Q: How does the starting antibody Fv sit on its target, large ribosomal subunit protein bL25 from Marinomonas sp.?

Target: MSLSINAVARTQEGKGASRRLRNEGLVPAVIYGGETAPVSISFKDNELLKAVGTPGFLTGLVEVTVEGKTEQVLVKALQRHPSTGAVMHMDLQRAQADKAITTRVPLSFINAAQSEGVSKQGGRLTVESKLAEVRCLPANLPEVLTVDVIKGQLDQIFHLSDVILPEGVELVSLLKGEDHDQPIARIGKSKR

Starting design: VH: QVQLVQSGAEVKKPGASVKLSCKASGYTFTKYYINWVRQAPGKGLEWIARINPNSGKTYYNEKFKGRATLTADKSTSTAYMQLSSLRSEDTAVYFCARDTYYYDSGLYPEYFDYWGQGTTVTVSS VL: DIVMTQSPSSLSASVGDRVTITCKASQDISSYVAWYQQKPGKAPKALIYAASSLQSGVPDRFTGSGSGTDFTLTISSLQPEDFADYFCQQSYDTPYTFGGGTKVEIK

Folding the sequences together gives this model.
């Protein structure tokens, strides 16, 4: 699985220039962050369409090659056409190996069916958050974070502090204190 | 309509304490945090602390820890900040502000959506 | 502490001008940025939250953009009531910190 894409540098900006690029089958984007100035680029629409359909492209590190120079980036914003869903614009943040990044990572809840709350007490796991925002160095960015609910009981609420964290990964909400340990899932009775 | 109404201006000498109040109305007081922010004359804004009015749990800017004390009274929907050992550099307008975070609100970044009118505290010898 | 470096510190502009104010965070703070307007003798008023979301009751000539470390507030067509001080604020980590402010003056 390749998380890379080629791009072309652009010097024309603004809504008129962006419309002309899209009419030529190109999607405007900006690479920003780090110690260097923002760089305006464009992607070929067909190449970008294939890339955004690749698992990890929108949530993980991507290599973008511009005029033979490769940068590691994260997709930070994506604008889609409201009726067609076509990507209209992308914002990309440079990832530097020695500087922490902040991004959203999927949560995976495991062992719900085997928990006493679900298997014996008539409960159902309701997931309230599918993503968690993390801070880590680029090399430590996980593809997914696991919440093991095997010990869950009926009416139990799981929180961000229940997420299994790899070394070097912090949950952003918990940086602000234990009162930001928000709920992410619960085992509750069936809706009546 | 959400309102935060603060107590009146205070003039204090160095070494004294001041206790400011912030009365909330127009919403469920215990569902939102209250933050305190000050602005010295001609200066920017400085965050002091926040309180969860439901639990009474507090978080302080380290610069003010040991001098600032936040409390909240659920029965009157009023938040308080006491600042002790006052110095001339504590001269400022002190604001209370409602935090948009509440326990089950999800992942949205919080901000201060409603502010009190401010209380001027003057510390002079 | 996260430092919010706001620029410019002041600017003069005419009614109808496009005004741009920037904040740079000392680290990646995702979209944990709000923008406030403050008129003399008044409390700050929220304009933008989550970097780009418009607060209810705020005119749509105010737009916010950015993520990560670089953030921008734009006023597309300056009105007489828009001369004021403007502040960015991060809510990523405590202590919450504000930019140094930008005074917008109508010339």
């Amino acid at each position: 699985m390749s998380l890379s894409i080629n791009a072309v540098a652009r010097t024309q900006e603004g809504k008129g220039a962006s419309r002309r690029l899209r009419n030529e089958g190109l999607v405007p984007a900006v690479i920003y962050g780090g110690e260097t100035a923002p760089v305006s680029i464009s992607f070929k629409d067909n190449e970008l369409l294939k890339a955004v359909g690749t698992p990890g492209f929108l949530t993980g590190l991507v290599e973008v090659t511009v005029e033979g120079k490769t940068e590691q980036v994260l997709v930070k914003a994506l604008q889609r056409h409201p009726s067609t869903g076509a990507v209209m614009h992308m914002d990309l943040q440079r990832a530097q190996a020695d500087k922490a990044i902040t991004t959203r990572v999927p949560l995976s809840f495991i062992n719900a069916a085997q928990s006493e709350g679900v298997s014996k007490q008539g409960g159902r796991l309701t997931v309230e958050s599918k993503l968690a925002e993390v801070r880590c160095l680029p090399a430590n960015l996980p593809e997914v974070l696991t919440v093991d609910v095997i010990k869950g009981q009926l009416d139990q609420i799981f929180h961000l502090s229940d997420v299994i964290l790899p070394e070097g990964v912090e949950l952003v909400s918990l940086l602000k204190g234990e009162d930001h340990d928000q709920p992410i899932a619960r085992i509750g009775k069936s809706k009546r | 309509q959400v309102q935060l109404v603060q107590s009146g201006a205070e003039v204090k000498k160095p070494g004294a304490s001041v206790k400011l109040s912030c009365k909330a109305s127009g919403y469920t007081f215990t569902k939102y945090y209250i933050n305190w922010v000050r602005q010295a004359p001609g200066k920017g804004l400085e965050w002091i602390a926040r309180i969860n009015p439901n639990s009474g749990k507090t978080y302080y800017n380290e610069k003010f820890k040991g001098r600032a004390t936040l409390t909240a009274d659920k029965s009157t929907s009023t938040a308080y900040m006491q600042l002790s050992s006052l110095r001339s550099e504590d001269t400022a307008v002190y604001f209370c502000a409602r935090d948009t975070y509440y326990y089950d609100s999800g992942l949205y970044p919080e901000y201060f959506d409603y502010w009190g009118q401010g209380t001027t505290v003057t510390v002079s010898s | 502490d996260i430092v919010m470096t706001q620029s410019p510190s002041s600017l003069s502009a005419s009614v109808g001008d496009r005004v741009t104010i920037t904040c740079k965070a000392s680290q990646d703070i995702s979209s944990y940025v709000a923008w406030y307007q403050q008129k003399p003798g008044k409390a700050p008023k929220a304009l933008i939250y989550a970097a780009s979301s418009l607060q209810s009751g705020v005119p749509d000539r105010f737009t916010g953009s950015g993520s990560g470390t670089d953030f921008t507030l734009t006023i597309s067509s300056l009105q007489p009531e828009d001369f004021a001080d403007y502040f960015c604020q991060q809510s990523y980590d405590t202590p919450y910190t504000f930019g140094g402010g930008t005074k917008v003056e109508i010339k």

A: Every structure and outcome here is computed, and none is measured. Numbering runs sequentially along each chain. VH covers the target's loop from Gly177 to Pro183. VL lies across the target's strand residues Thr102, Glu133 and Arg135 and its helical Val172, Leu175 and Lys176.

Q: How would binding shift with VH serine 55 to arginine and VH proline 109 to aspartate?

A: It is predicted to stay about level, so the start remains the running best. Neither position touches the target steadily, before or after.

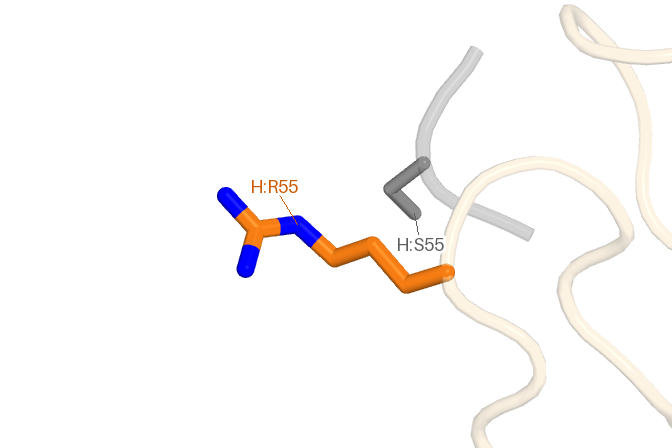
VH serine 55 to arginine, old side chain gray and new orange, with no target residue (blue in other close-ups) near enough to draw. Each close-up shows one of several predicted models, with close polar atoms joined by dashes; some don't hold up in repeat predictions, and the text doesn't count them.

Q: Is the interaction likely to be reinforced by VH proline 109 to aspartate with VL serine 91 to tyrosine?

A: No, it is predicted to be badly undermined, and both are dropped. The VL Ser91 backbone hydrogen-bonds to target Lys176, whereas the variant cannot be placed reliably. Since VH Asp109 is tolerated in the previous round, crowding by the tyrosine seems the likelier cause.

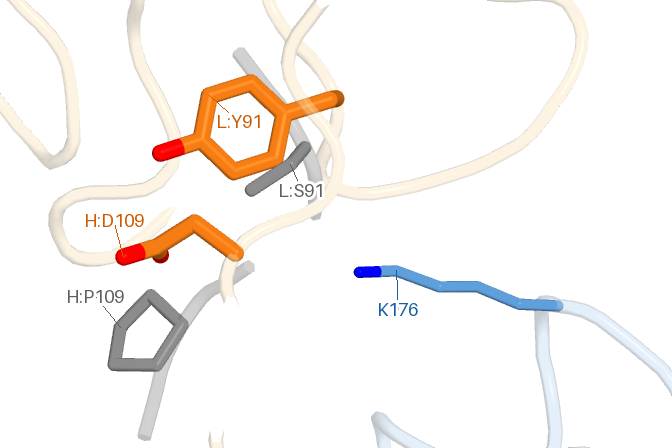
VL serine 91 to tyrosine and VH proline 109 to aspartate, with target Lys176.

Q: Would VH tyrosine 102 to threonine with VH leucine 107 to glycine count as affinity-maturing?

A: Yes, predicted affinity rises, making this the running best. The contacts don't explain why. In both versions VH position 102 has no stable partner and VH position 107 only grazes target Gln182, while VH Tyr101 loses a hydrogen bond to the target's Asp179 backbone.

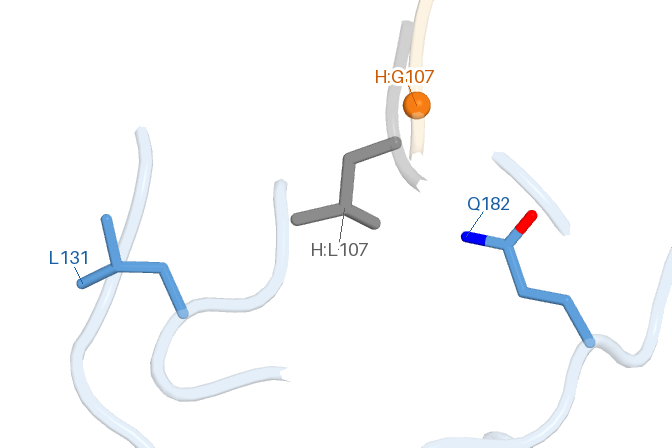
VH leucine 107 to glycine, with target Leu131 and Gln182.

Q: Does VL tyrosine 92 to isoleucine enhance affinity over the running best?

A: No, modelled affinity is sharply diminished, so tyrosine stays. This CDR-L3 residue hydrogen-bonds to target Thr102 and rests against Thr102, Val172 and Leu175. With isoleucine, no dependable pose emerges, suggesting that the site suits tyrosine's particular shape and polar tip.

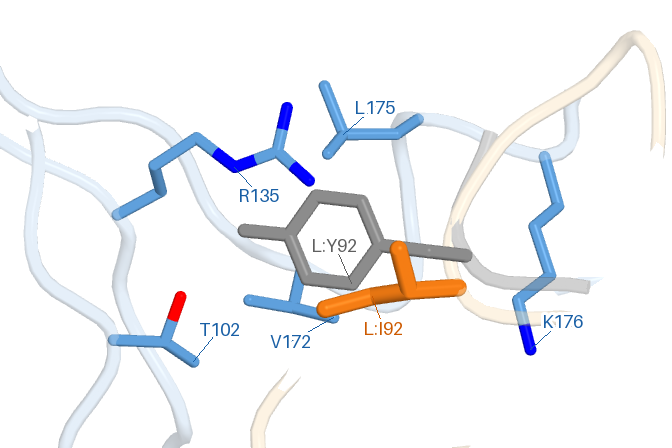
VL tyrosine 92 to isoleucine, with target Thr102, Arg135, Val172 and Leu175.

Q: Gain, loss or no change from VH glycine 106 to serine, VL glutamine 27 to glutamate and VL aspartate 93 to glutamate?

A: A slight predicted gain, and all three carry forward. Each replaces a residue that only brushes the target. VH Ser106 hydrogen-bonds to target Gln182, both glutamates form salt bridges with target Arg135, and VL Glu93 leans on target Leu175. Added charge and reach may help, though no swap is isolated, and VH Glu110 loses its salt bridge to target Lys176.

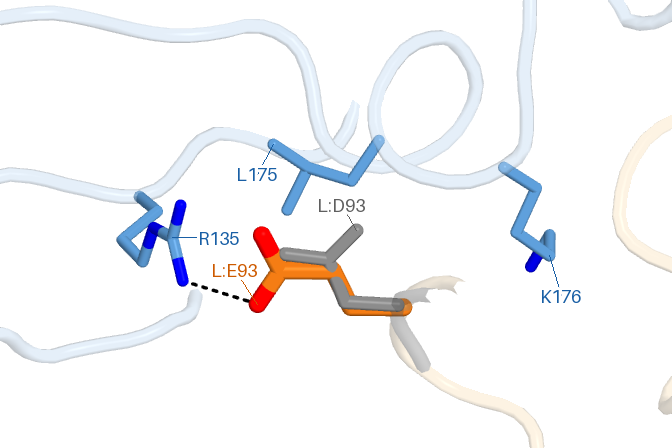
VL aspartate 93 to glutamate, with target Arg135, Leu175 and Lys176.

Q: Good or bad for binding: VH tyrosine 101 to tryptophan, VL glutamate 27 to glutamine and VL tyrosine 92 to tryptophan?

A: Very bad, by prediction, and none is kept. In the running best, VH Tyr101 meets target His180 and Gln182, VL Glu27 pairs with target Arg135, and VL Tyr92 spans the target's strands and helix. The variant has no trustworthy placement, so its contacts cannot single out a culprit.

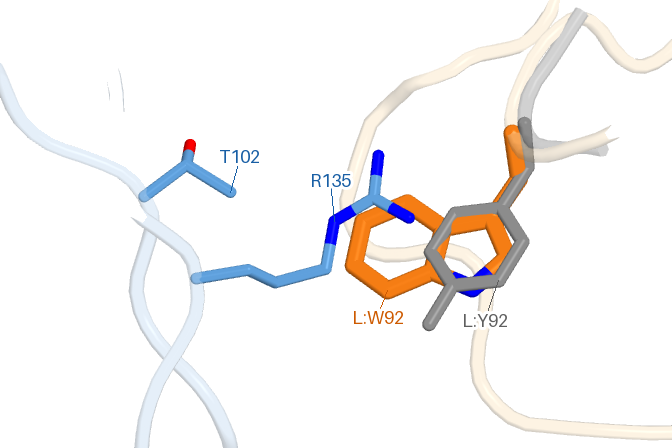
VL tyrosine 92 to tryptophan, with target Thr102 and Arg135 and the old binder overlaid on the new pose.

Q: How would binding shift with VL aspartate 28 to tryptophan?

A: It is expected to weaken greatly, so aspartate stays. This CDR-L1 residue hydrogen-bonds to target Gln93 and Thr102 and nestles against Ile101. The variant finds no convincing fit, perhaps because tryptophan is too bulky there.

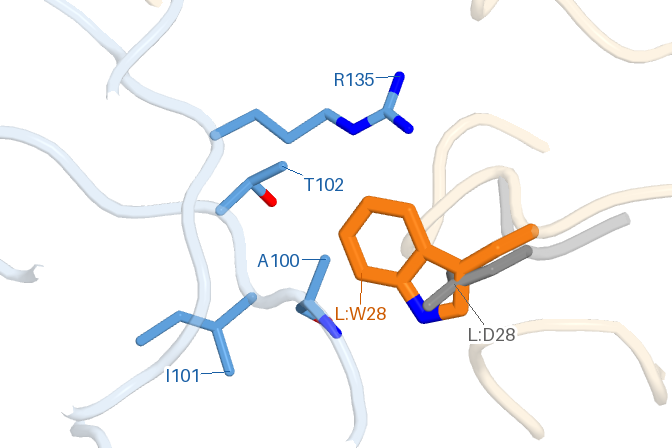
VL aspartate 28 to tryptophan, with target Ala100, Ile101, Thr102 and Arg135 and the old binder overlaid on the new pose.

Q: Is VH asparagine 52 to histidine likely to reinforce the interaction?

A: No, the prediction leaves it much as is, and the swap is set aside. Neither residue at this CDR-H2 position holds a lasting target contact.

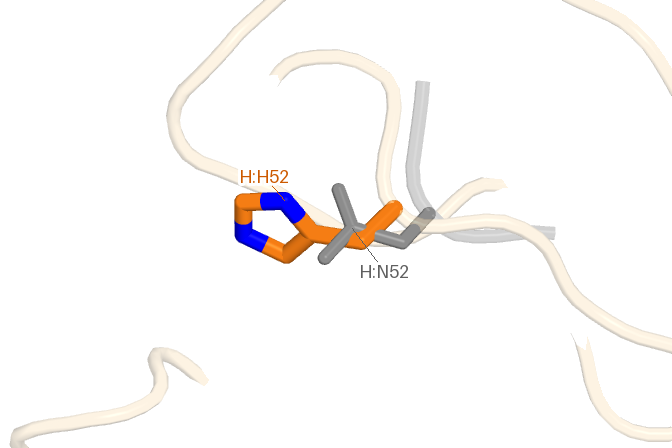
VH asparagine 52 to histidine, with no target residue near enough to draw.

Q: Would VH asparagine 35 to histidine, tyrosine 101 to tryptophan and serine 105 to proline mature affinity?

A: Yes, computed affinity edges up, and all three join the running best. VH Trp101 trades tyrosine's hydrogen bond to target Gln182 for packing there, while still lying against target His180. VH His35 makes no steady contact, and VH Pro105 skims a wider patch than serine. Nearby, VH Tyr103 gains a hydrogen bond to target His159, and the VH Asp104 backbone gains one to target Gln182. CDR-H3 may sit better overall, but the credit belongs to the set.

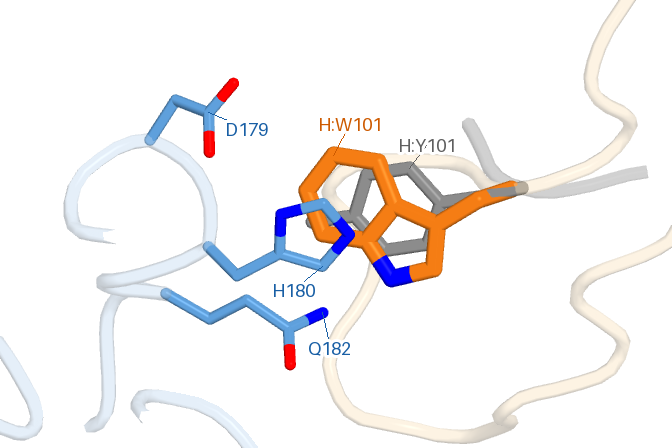
VH tyrosine 101 to tryptophan, with target Asp179, His180 and Gln182.

Q: Does VH aspartate 104 to glutamate with VL glutamate 27 to glutamine enhance affinity?

A: No, predicted affinity is comparable, and neither is adopted. VH Glu104 gives up the backbone bond to target Gln182 but reaches target Pro183 and forms a salt bridge with Arg186. VL Gln27 holds target Arg135 by a hydrogen bond instead of a salt bridge. These trades may cancel.

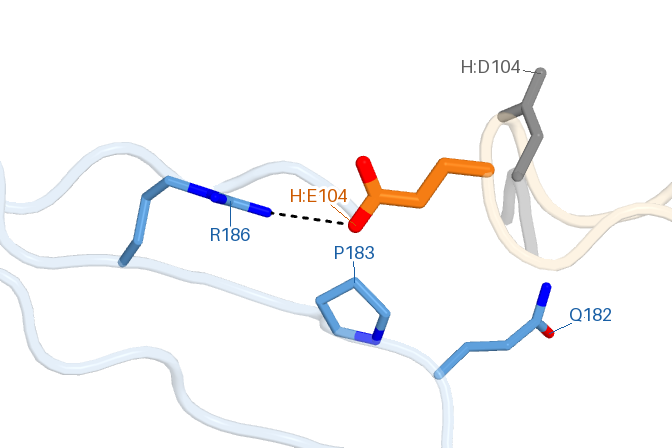
VH aspartate 104 to glutamate, with target Gln182, Pro183 and Arg186.

Q: Gain, loss or no change from VH tyrosine 111 to tryptophan with VL glutamate 27 to glutamine?

A: Essentially no predicted change, so the running best stands. Neither ring at VH position 111 engages the target steadily, and VL Gln27 again hydrogen-bonds to target Arg135. With VL Gln27 and VH Trp101 both tolerated, VL Trp92 becomes the main suspect in the sixth round.

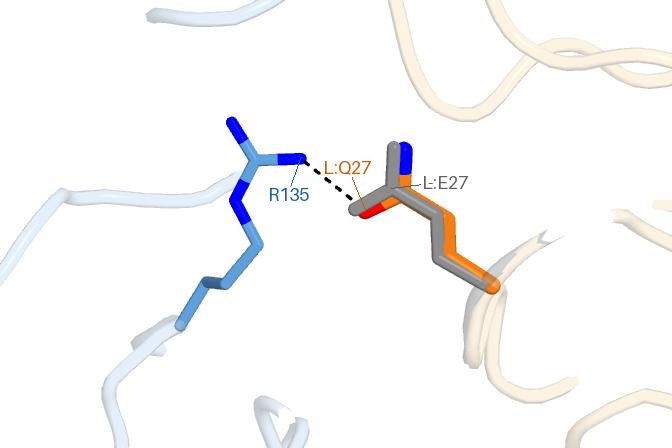
VL glutamate 27 to glutamine, with target Arg135.

Q: Good or bad for binding: VH tryptophan 101 to asparagine with VL aspartate 28 to histidine?

A: Bad, as modelled, and both are dropped. VH Asn101 loses the ring's packing against target His180 and Gln182. VL His28 loses the bond to target Gln93 but keeps Thr102 and adds Ala100 and Ile101. The missing aromatic surface is a plausible cause, though either swap could contribute.

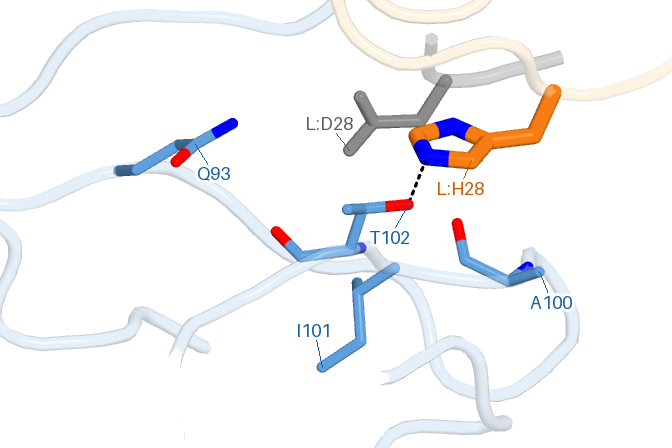
VL aspartate 28 to histidine, with target Gln93, Ala100, Ile101 and Thr102.

Q: How would binding shift with VH tyrosine 108 to phenylalanine?

A: Little shift is predicted, and tyrosine stays. Neither ring has a persistent target partner, so the hydroxyl appears dispensable.

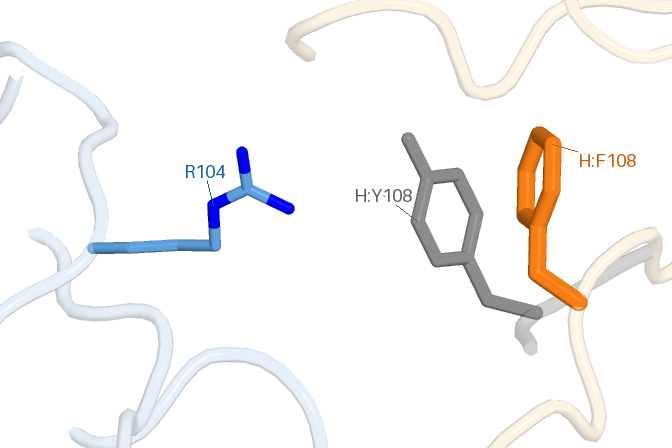
VH tyrosine 108 to phenylalanine, with target Arg104.

Q: Is VH aspartate 104 to glutamate alone likely to reinforce the interaction?

A: No, it is expected to stay about the same, so aspartate remains. The backbone bond to target Gln182 goes, and glutamate only brushes target Pro183 and Arg186, which makes its earlier salt bridge look unreliable.

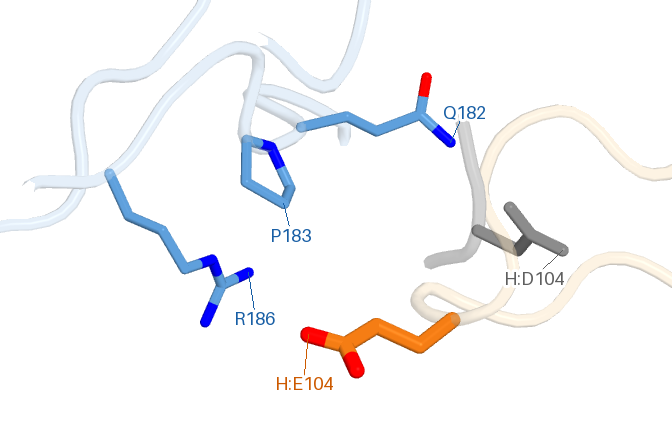
VH aspartate 104 to glutamate, beside target Gln182, Pro183 and Arg186.

Q: Which design comes out best overall?

A: The ninth round's, predicted to be far better than the start, with moderate confidence in its interface. It carries VH His35, Trp101, Thr102, Pro105, Ser106 and Gly107, plus VL Glu27 and Glu93.

Final design: VH: QVQLVQSGAEVKKPGASVKLSCKASGYTFTKYYIHWVRQAPGKGLEWIARINPNSGKTYYNEKFKGRATLTADKSTSTAYMQLSSLRSEDTAVYFCARDTWTYDPSGYPEYFDYWGQGTTVTVSS VL: DIVMTQSPSSLSASVGDRVTITCKASEDISSYVAWYQQKPGKAPKALIYAASSLQSGVPDRFTGSGSGTDFTLTISSLQPEDFADYFCQQSYETPYTFGGGTKVEIK

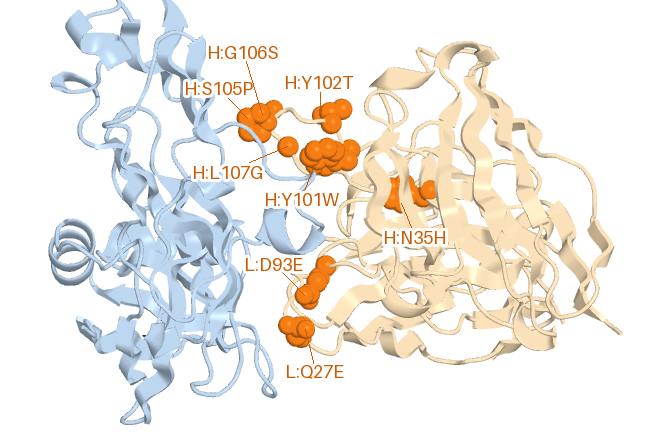
The final complex, target pale blue and binder pale orange, with side chains that differ from the start as orange spheres.

Q: What does this target want from a binder?

A: On VL, the predictions favor tyrosine at 92, spanning target Thr102 and the helix, and a compact polar residue such as aspartate at 28. Glutamates at VL 27 and 93 suit target Arg135, though glutamine also serves at 27.

On VH, they favor aromatics at 101 and 103 against the target's His180 to Pro183 stretch, with VH Tyr33, Arg50 and Lys57 offering hydrogen bonding and positive charge to target Glu178 and Asp179.

They argue against isoleucine at VL 92 and tryptophan at VL 28 and, less certainly, against tyrosine at VL 91, tryptophan at VL 92 and a small side chain at VH 101.